# Side-chain replacements in a nanobody modelled against a Rhizobium DUF982 protein

A leucine flanked by a glutamate and a serine marked out the site, on a loop near the amino terminus of a DUF982 domain-containing protein from Rhizobium. Beside this loop lay a mostly nonpolar helical surface with another glutamate at one end.

Target sequence, possibly one domain of the protein: MPELSPVPIKEISAQIHGVGGYKTVHTVADLAGILMSNNWPKKAGDPFFQRAIAACLTALEVQGQGEKARKAFVDAARKAGITVLPDDAVRH

Starting nanobody (VHH): QVQLVESGGGLVQAEGSLRLSCLVSGDVSFILYIGWYRQAPGKQREFVARINVLDKTDYADSVRGRFTISKDNSKKTLYLQMGSLQPEDTAVYYCRLFSTEHYWGQGTQVTVSS

Computed backbone of the complex, before any changes:
Amino acid sequence: MPELSPVPIKEISAQIHGVGGYKTVHTVADLAGILMSNNWPKKAGDPFFQRAIAACLTALEVQGQGEKARKAFVDAARKAGITVLPDDAVRH
Amino acid sequence: QVQLVESGGGLVQAEGSLRLSCLVSGDVSFILYIGWYRQAPGKQREFVARINVLDKTDYADSVRGRFTISKDNSKKTLYLQMGSLQPEDTAVYYCRLFSTEHYWGQGTQVTVSS
Repeated sequence: MPELSPVPIKEISAQIHGVGGYKTVHTVADLAGILMSNNWPKKAGDPFFQRAIAACLTALEVQGQGEKARKAFVDAARKAGITVLPDDAVRH
Repeated sequence: QVQLVESGGGLVQAEGSLRLSCLVSGDVSFILYIGWYRQAPGKQREFVARINVLDKTDYADSVRGRFTISKDNSKKTLYLQMGSLQPEDTAVYYCRLFSTEHYWGQGTQVTVSS
């Protein structure tokens, strides 16, 4: 089996530390860290959280699909009320 | 800083058993994977077994059914129970922790004689 790497993603920032408290990350491993942190509001019973963490673990296991994990993370963040940047939904 | 210290290796006859331990010390904010890898002389390091952040286990096909990975969170210790050992299991066994970075132990030698 290949060695695990953090698997790169397009940069993303998530507001997990209150107003102006963004954490900027560049890897799937970092996304999983945010999902598992005490700052994530709800984990058990939340299908968005479960899909996001599962997508992160899949990306780490296959050593790819980082952007798919990133999208699942963004979906989970928005459902949890966590602001992410860049916000691609901001268009006319 | 995270440190991993393996123990429990040794010389054992074929069909025998050993239990490896890995003590985790230091401050780590989260663990995505923790597990065992091994390297036989002249070969590449290979995956043996791991536990992921959701407490799911995974095994290399060559050890499935013979080895059991487990952990004791109160002792900060990871275990590998190795049964039905064969000469091809002879290797240095390494504990590995993956968060946003990888941490390796120094390894413990397992030698299986025929």

Residues were numbered sequentially along each chain, without an antibody numbering scheme. All structures were computed, and every effect came from comparing modelled interfaces rather than from measurement. Each variant carried one replacement and was judged against the incumbent, the best design up to that point.

## CDR2 and CDR1 at the target surface

D58G removed a CDR2 aspartate that only grazed target Met1. The replacement was predicted to be tolerated, with essentially no change, and was not retained. Gly58 had no stable target contact, while binder Arg50 gained a salt bridge to target Glu61 and binder Tyr33 lost target Leu60. The aspartate probably contributed little.

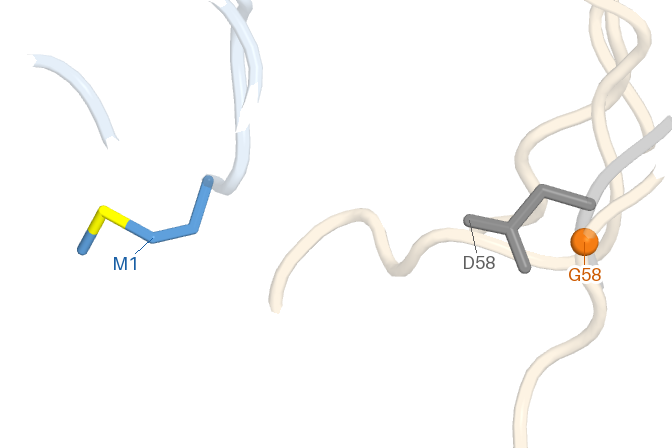
D58G near target Met1, with the old side chain in gray, the new one in orange and target residues in blue. Each close-up shows one of several predicted models, with close polar atoms joined by dashes; some don't hold up in repeat predictions, and the text doesn't count them.

N52L placed leucine at a CDR2 position where asparagine lightly touched target Leu57 and Glu61. Predicted binding was weaker, and the complex could not be modelled with confidence. One possibility is that a nonpolar side chain was poorly suited to the neighboring carboxylate.

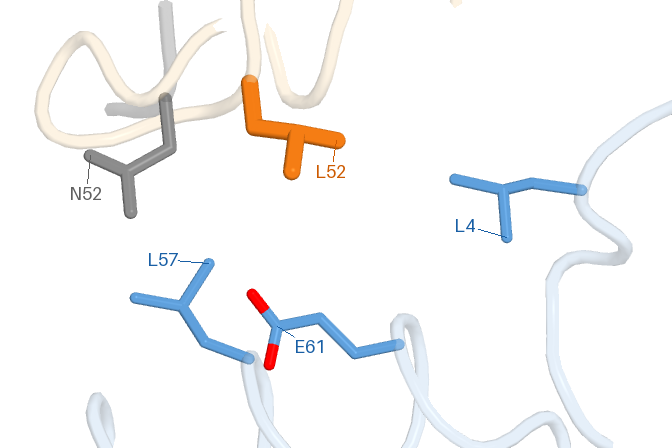
N52L with target Leu4, Leu57 and Glu61.

In CDR1, Y33F removed the hydroxyl from a tyrosine that packed against target Leu4, Leu57 and Leu60 and hydrogen-bonded to Glu61 and the Leu57 backbone. This was predicted to be advantageous, and the variant became the incumbent. Phe33 kept all three leucine contacts and lay against Glu61 without the hydrogen bonds. Binder Leu32 and Asn52 gained target Leu57 and binder Leu54 gained Ala54, although Leu32 left Ala29. Losing the hydroxyl may have let the loops settle closer to the helix.

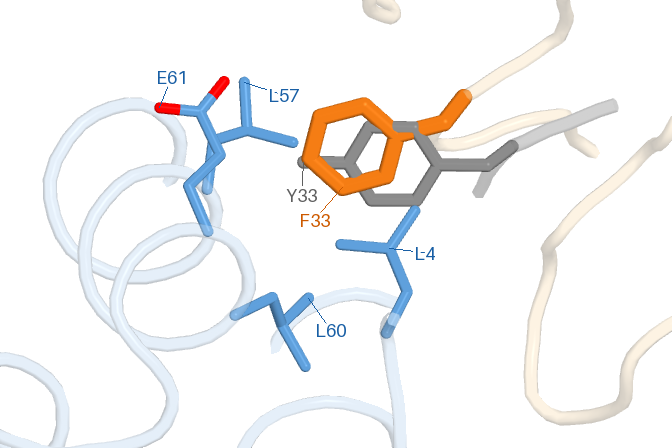
Y33F with target Leu4, Leu57, Leu60 and Glu61.

## The base of CDR3 and the CDR2 asparagine

R96N replaced a CDR3 arginine that had formed a salt bridge with target Glu3 in the starting design but only brushed it in the incumbent. Predicted binding became much stronger, and R96N joined Y33F in the new incumbent. Asn96 made no lasting target contact, so its own interactions did not explain the gain. Elsewhere, binder Leu32, Arg50 and Thr100 picked up target Ala29, Leu4 and Asp30, respectively. Removing a long, charged side chain may have eased this packing.

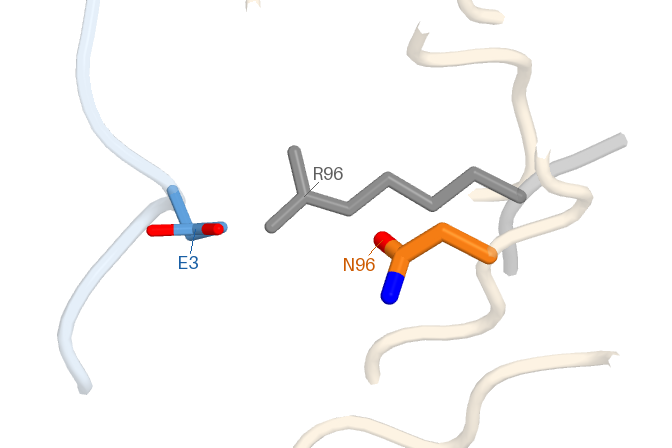
R96N with target Glu3.

N52Q added one methylene to binder Asn52, which by then rested on target Leu57 and hydrogen-bonded to Glu61. It was predicted to be severely damaging, and no reliable binding pose emerged. Because glutamine retained the amide, the result suggested that side-chain length mattered here as well as polarity.

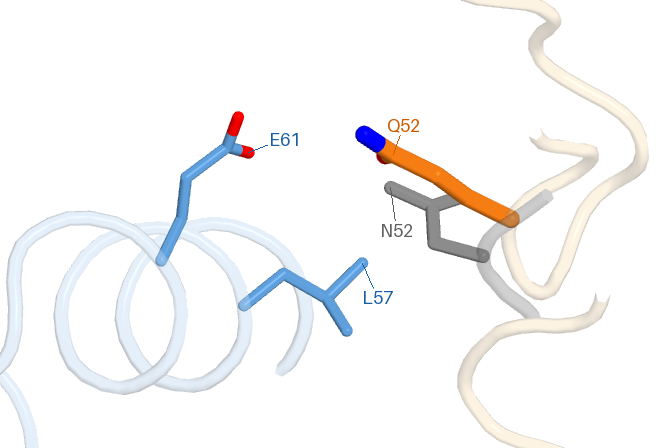
N52Q with target Leu57 and Glu61.

## CDR3 and CDR1 over the target leucines

F98N substituted a small amide for the CDR3 ring that contacted target Leu4 and Leu60. The variant had much weaker predicted binding. Asn98 scarcely reached Leu4, and binder contacts with target Met1, Ala29 and Asp30 disappeared, although framework Tyr37 gained Pro2. A short polar group was probably a poor cover for two leucines.

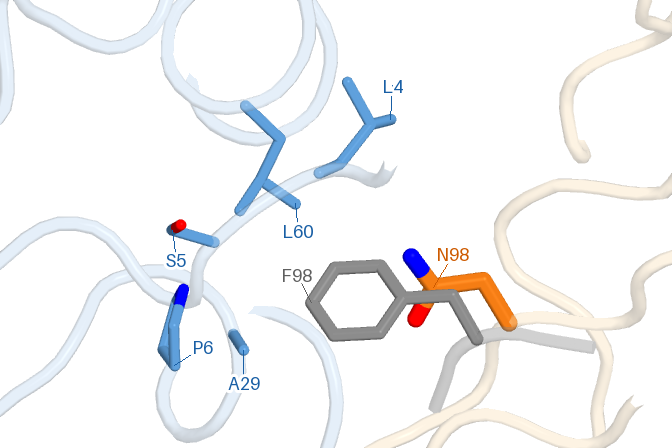
F98N with target Leu4, Ser5, Pro6, Ala29 and Leu60.

L32F enlarged the CDR1 leucine lying against target Ala29 and Ala32. Predicted binding was far weaker, and the model gave no dependable placement. Alanines allow a close approach to a helix, and there may have been no room for a rigid ring.

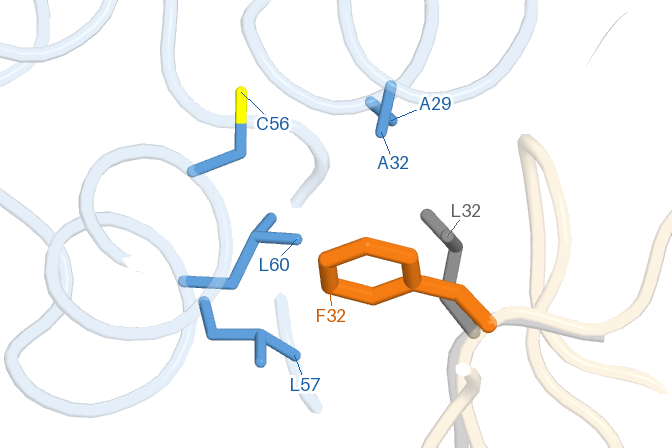
L32F with target Ala29, Ala32, Cys56, Leu57 and Leu60.

With F33L, an aliphatic side chain took the place of the ring touching target Leu4, Leu57, Leu60 and Glu61. The change was predicted to be highly damaging. Leu33 made only glancing contacts with Leu4, Leu57 and Glu61, and binder Phe98 and Phe47 lost target Leu4 and Met1, respectively. Hydrophobicity alone was apparently insufficient without the ring's breadth.

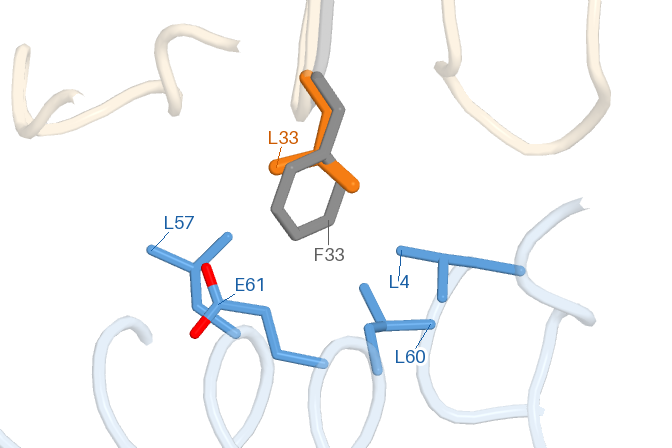
F33L with target Leu4, Leu57, Leu60 and Glu61.

F98A cut binder Phe98, the partner of target Leu4 and Leu60, back to a methyl group. Weaker binding was predicted. Ala98 had no persistent target contact, binder Phe33 lost Leu4, and contacts with target Met1 and Ala29 lapsed. Framework Trp104 reached Leu4 but apparently could not make up for the missing ring.

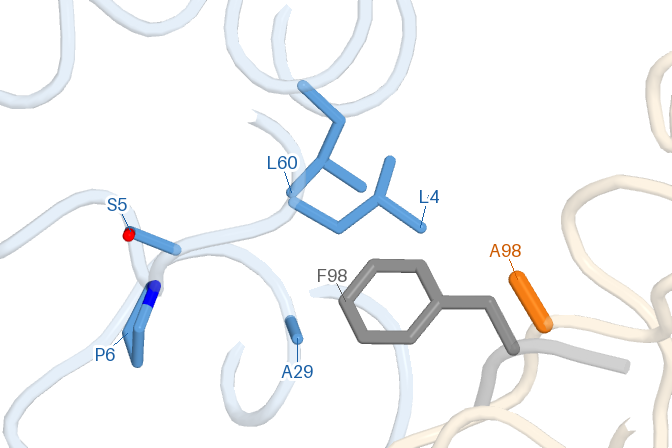
F98A with target Leu4, Ser5, Pro6, Ala29 and Leu60.

## Binder residues beside target Glu61

N52D put a carboxylate in place of the amide of binder Asn52, which contacted target Leu57 and hydrogen-bonded to Glu61. The replacement was predicted to be damaging. Asp52 still packed on Leu57, but the hydrogen bond gave way to two nearby negative charges. Since the shape hardly changed, repulsion and the loss of a donor were the likely causes.

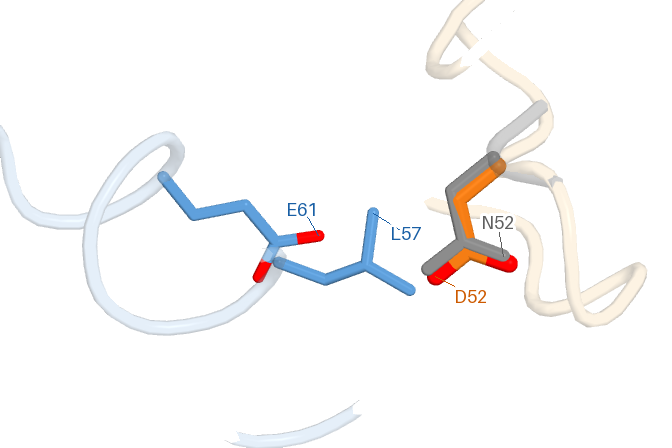
N52D with target Leu57 and Glu61.

F33R introduced arginine where the binder ring met target Leu4, Leu57, Leu60 and Glu61. Predicted binding weakened sharply, leaving the pose uncertain. Although arginine can pair with glutamate, placing its charge among three leucines probably cost more than such a pair could return.

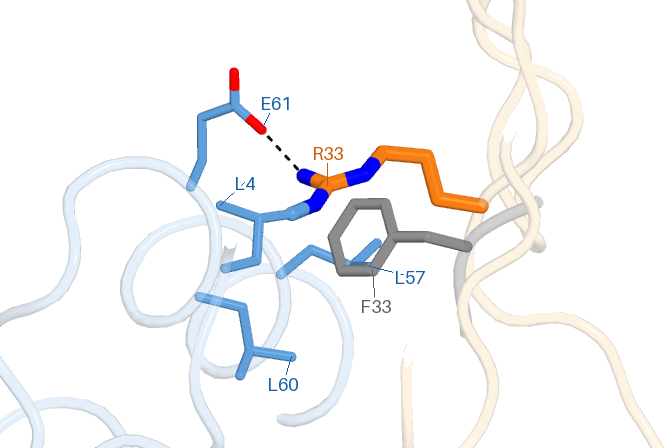
F33R with target Leu4, Leu57, Leu60 and Glu61.

## CDR3 at the terminal loop and CDR1 at the helices

F98L kept a nonpolar group at the CDR3 position covering target Leu4 and Leu60. Here predicted binding was weaker. Leu98 only skimmed Leu4, and contacts with target Met1 and Asp30 were lost while binder Tyr37 gained Pro2. Like asparagine and alanine, leucine seemed too small to span both target leucines.

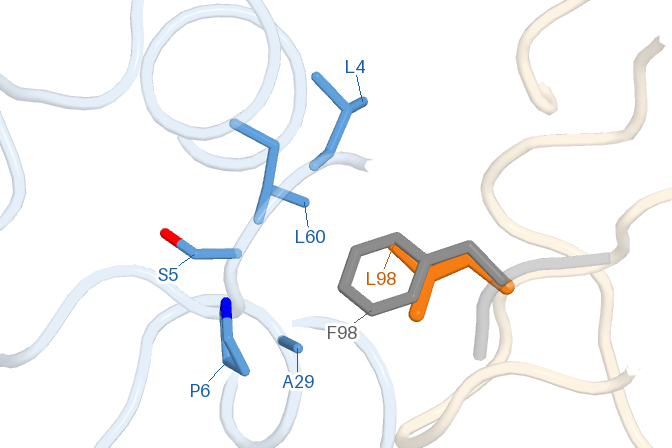
F98L with target Leu4, Ser5, Pro6, Ala29 and Leu60.

H102W enlarged a CDR3 histidine that lay along target Glu3 and Leu4 and hydrogen-bonded to the Leu4 backbone. It was predicted to be very damaging. Trp102 preserved those interactions and added Pro2, but binder Arg50 and Phe98 both lost Leu4, and binder Phe47 lost Met1. The indole may have displaced the terminal loop from its other partners.

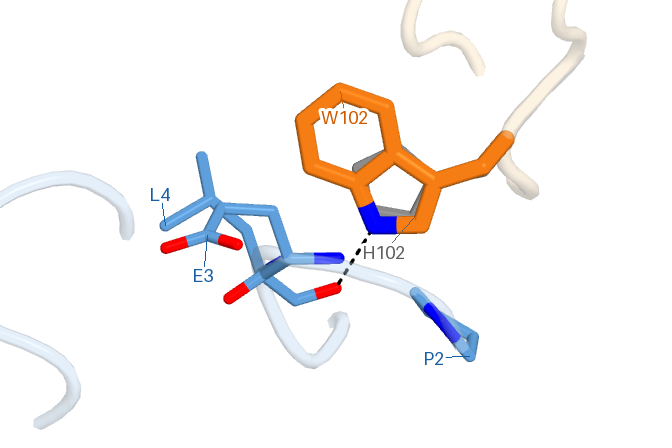
H102W with target Pro2, Glu3 and Leu4.

L32V shortened the binder side chain resting on target Ala29 and Ala32. Much weaker binding was predicted. Val32 had only marginal contact with Ala32, Leu57 and Leu60, the hydrogen bond from binder Asn52 to Glu61 vanished, and binder Arg50 and Phe98 left Leu4. Together with L32F, this suggested a narrow requirement for size and shape.

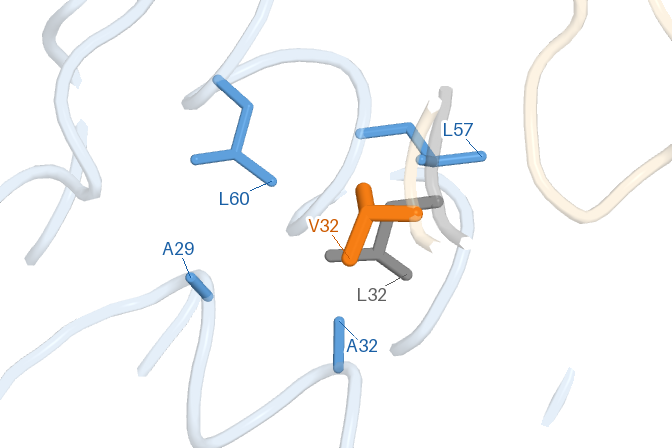
L32V with target Ala29, Ala32, Leu57 and Leu60.

F98W extended the aromatic surface that the binder presented to target Leu4 and Leu60. Predicted binding was stronger, and this variant replaced the incumbent. Trp98 held both leucines and also reached Ser5, Pro6 and Ala29, while framework Tyr37 and Arg45 met Pro2. Contacts from binder Leu32 to Ala29, Phe47 to Met1 and Thr100 to Asp30 were lost. The indole probably outweighed these losses by bridging the terminal loop and the helices, consistent with the results for smaller side chains.

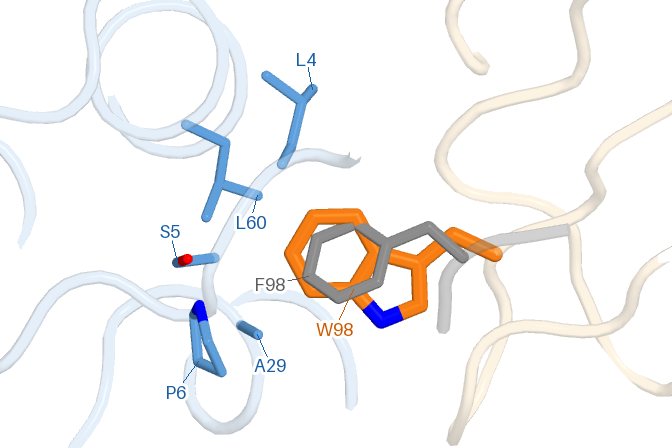
F98W with target Leu4, Ser5, Pro6, Ala29 and Leu60.

## The CDR2 lysine and the CDR1 ring

K56Y exchanged a CDR2 lysine, salt-bridged to target Glu61, for tyrosine. The exchange was predicted to be damaging. Tyr56 found no consistent target partner, so the likely cost was a charge pair lost without compensating packing.

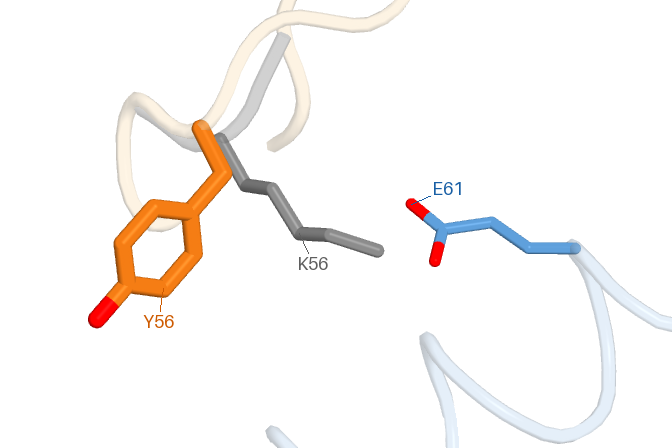
K56Y with target Glu61.

F33Y restored the hydroxyl to the binder ring packed against target Leu4, Leu57, Leu60 and Glu61, now alongside Asn96 and Trp98. Predicted binding was weaker. Tyr33 kept all four contacts and hydrogen-bonded to Glu61, while binder Leu32 gained target Ala29 and Leu60 and binder Leu54 lost Ala54. The contacts did not clearly explain the decline, though the bond may not have repaid the cost of removing water from the hydroxyl. Phenylalanine was thus favored in both backgrounds.

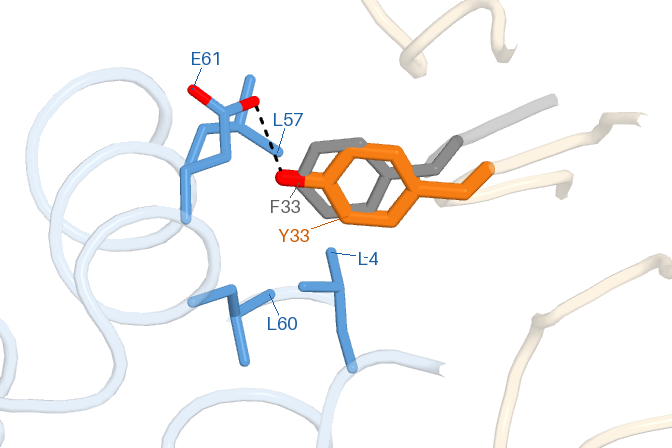
F33Y with target Leu4, Leu57, Leu60 and Glu61.

## What the predictions favored at this site

The best design carried Y33F/R96N/F98W. Its interface was modelled with confidence, and its predicted binding was much stronger than that of the starting nanobody.

Final sequence: QVQLVESGGGLVQAEGSLRLSCLVSGDVSFILFIGWYRQAPGKQREFVARINVLDKTDYADSVRGRFTISKDNSKKTLYLQMGSLQPEDTAVYYCNLWSTEHYWGQGTQVTVSS

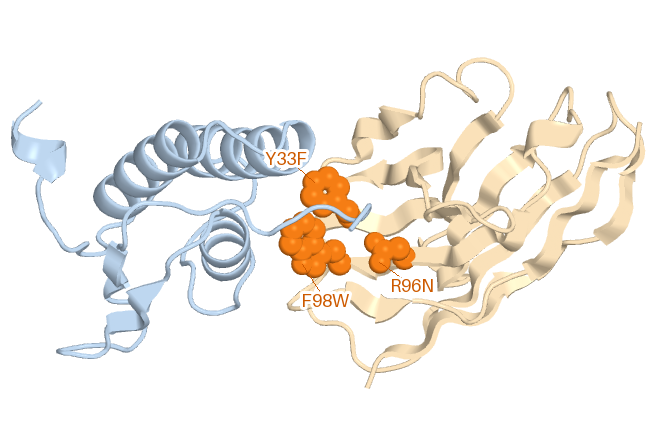
The whole final complex, with the target in pale blue, the binder in pale orange and side chains differing from the start as orange spheres.

The predictions favored two aromatic binder residues over the target's leucines: phenylalanine at 33 against Leu4, Leu57 and Leu60, and tryptophan at 98 spanning Leu4 to Pro6, Ala29 and Leu60. Binder position 32 did best with leucine beside target Ala32. Binder Phe30, Val53 and Leu54 extended the nonpolar contact along the helices but were not varied.

Around this core, the models preferred a short, neutral donor at binder position 52 and a positive charge at 56, both facing target Glu61. They also preferred histidine at 102 against the target Leu4 backbone, and asparagine over arginine at 96.

They disfavored smaller side chains at 33 or 98, a hydroxyl or charge at 33, a larger or smaller residue at 32, and a longer, nonpolar or acidic one at 52. Tryptophan at 102 and tyrosine at 56 were also unfavorable. Extra bulk or an extra hydrogen bond was therefore no guarantee of stronger predicted binding, which appeared to depend chiefly on a close fit around the target's three leucines.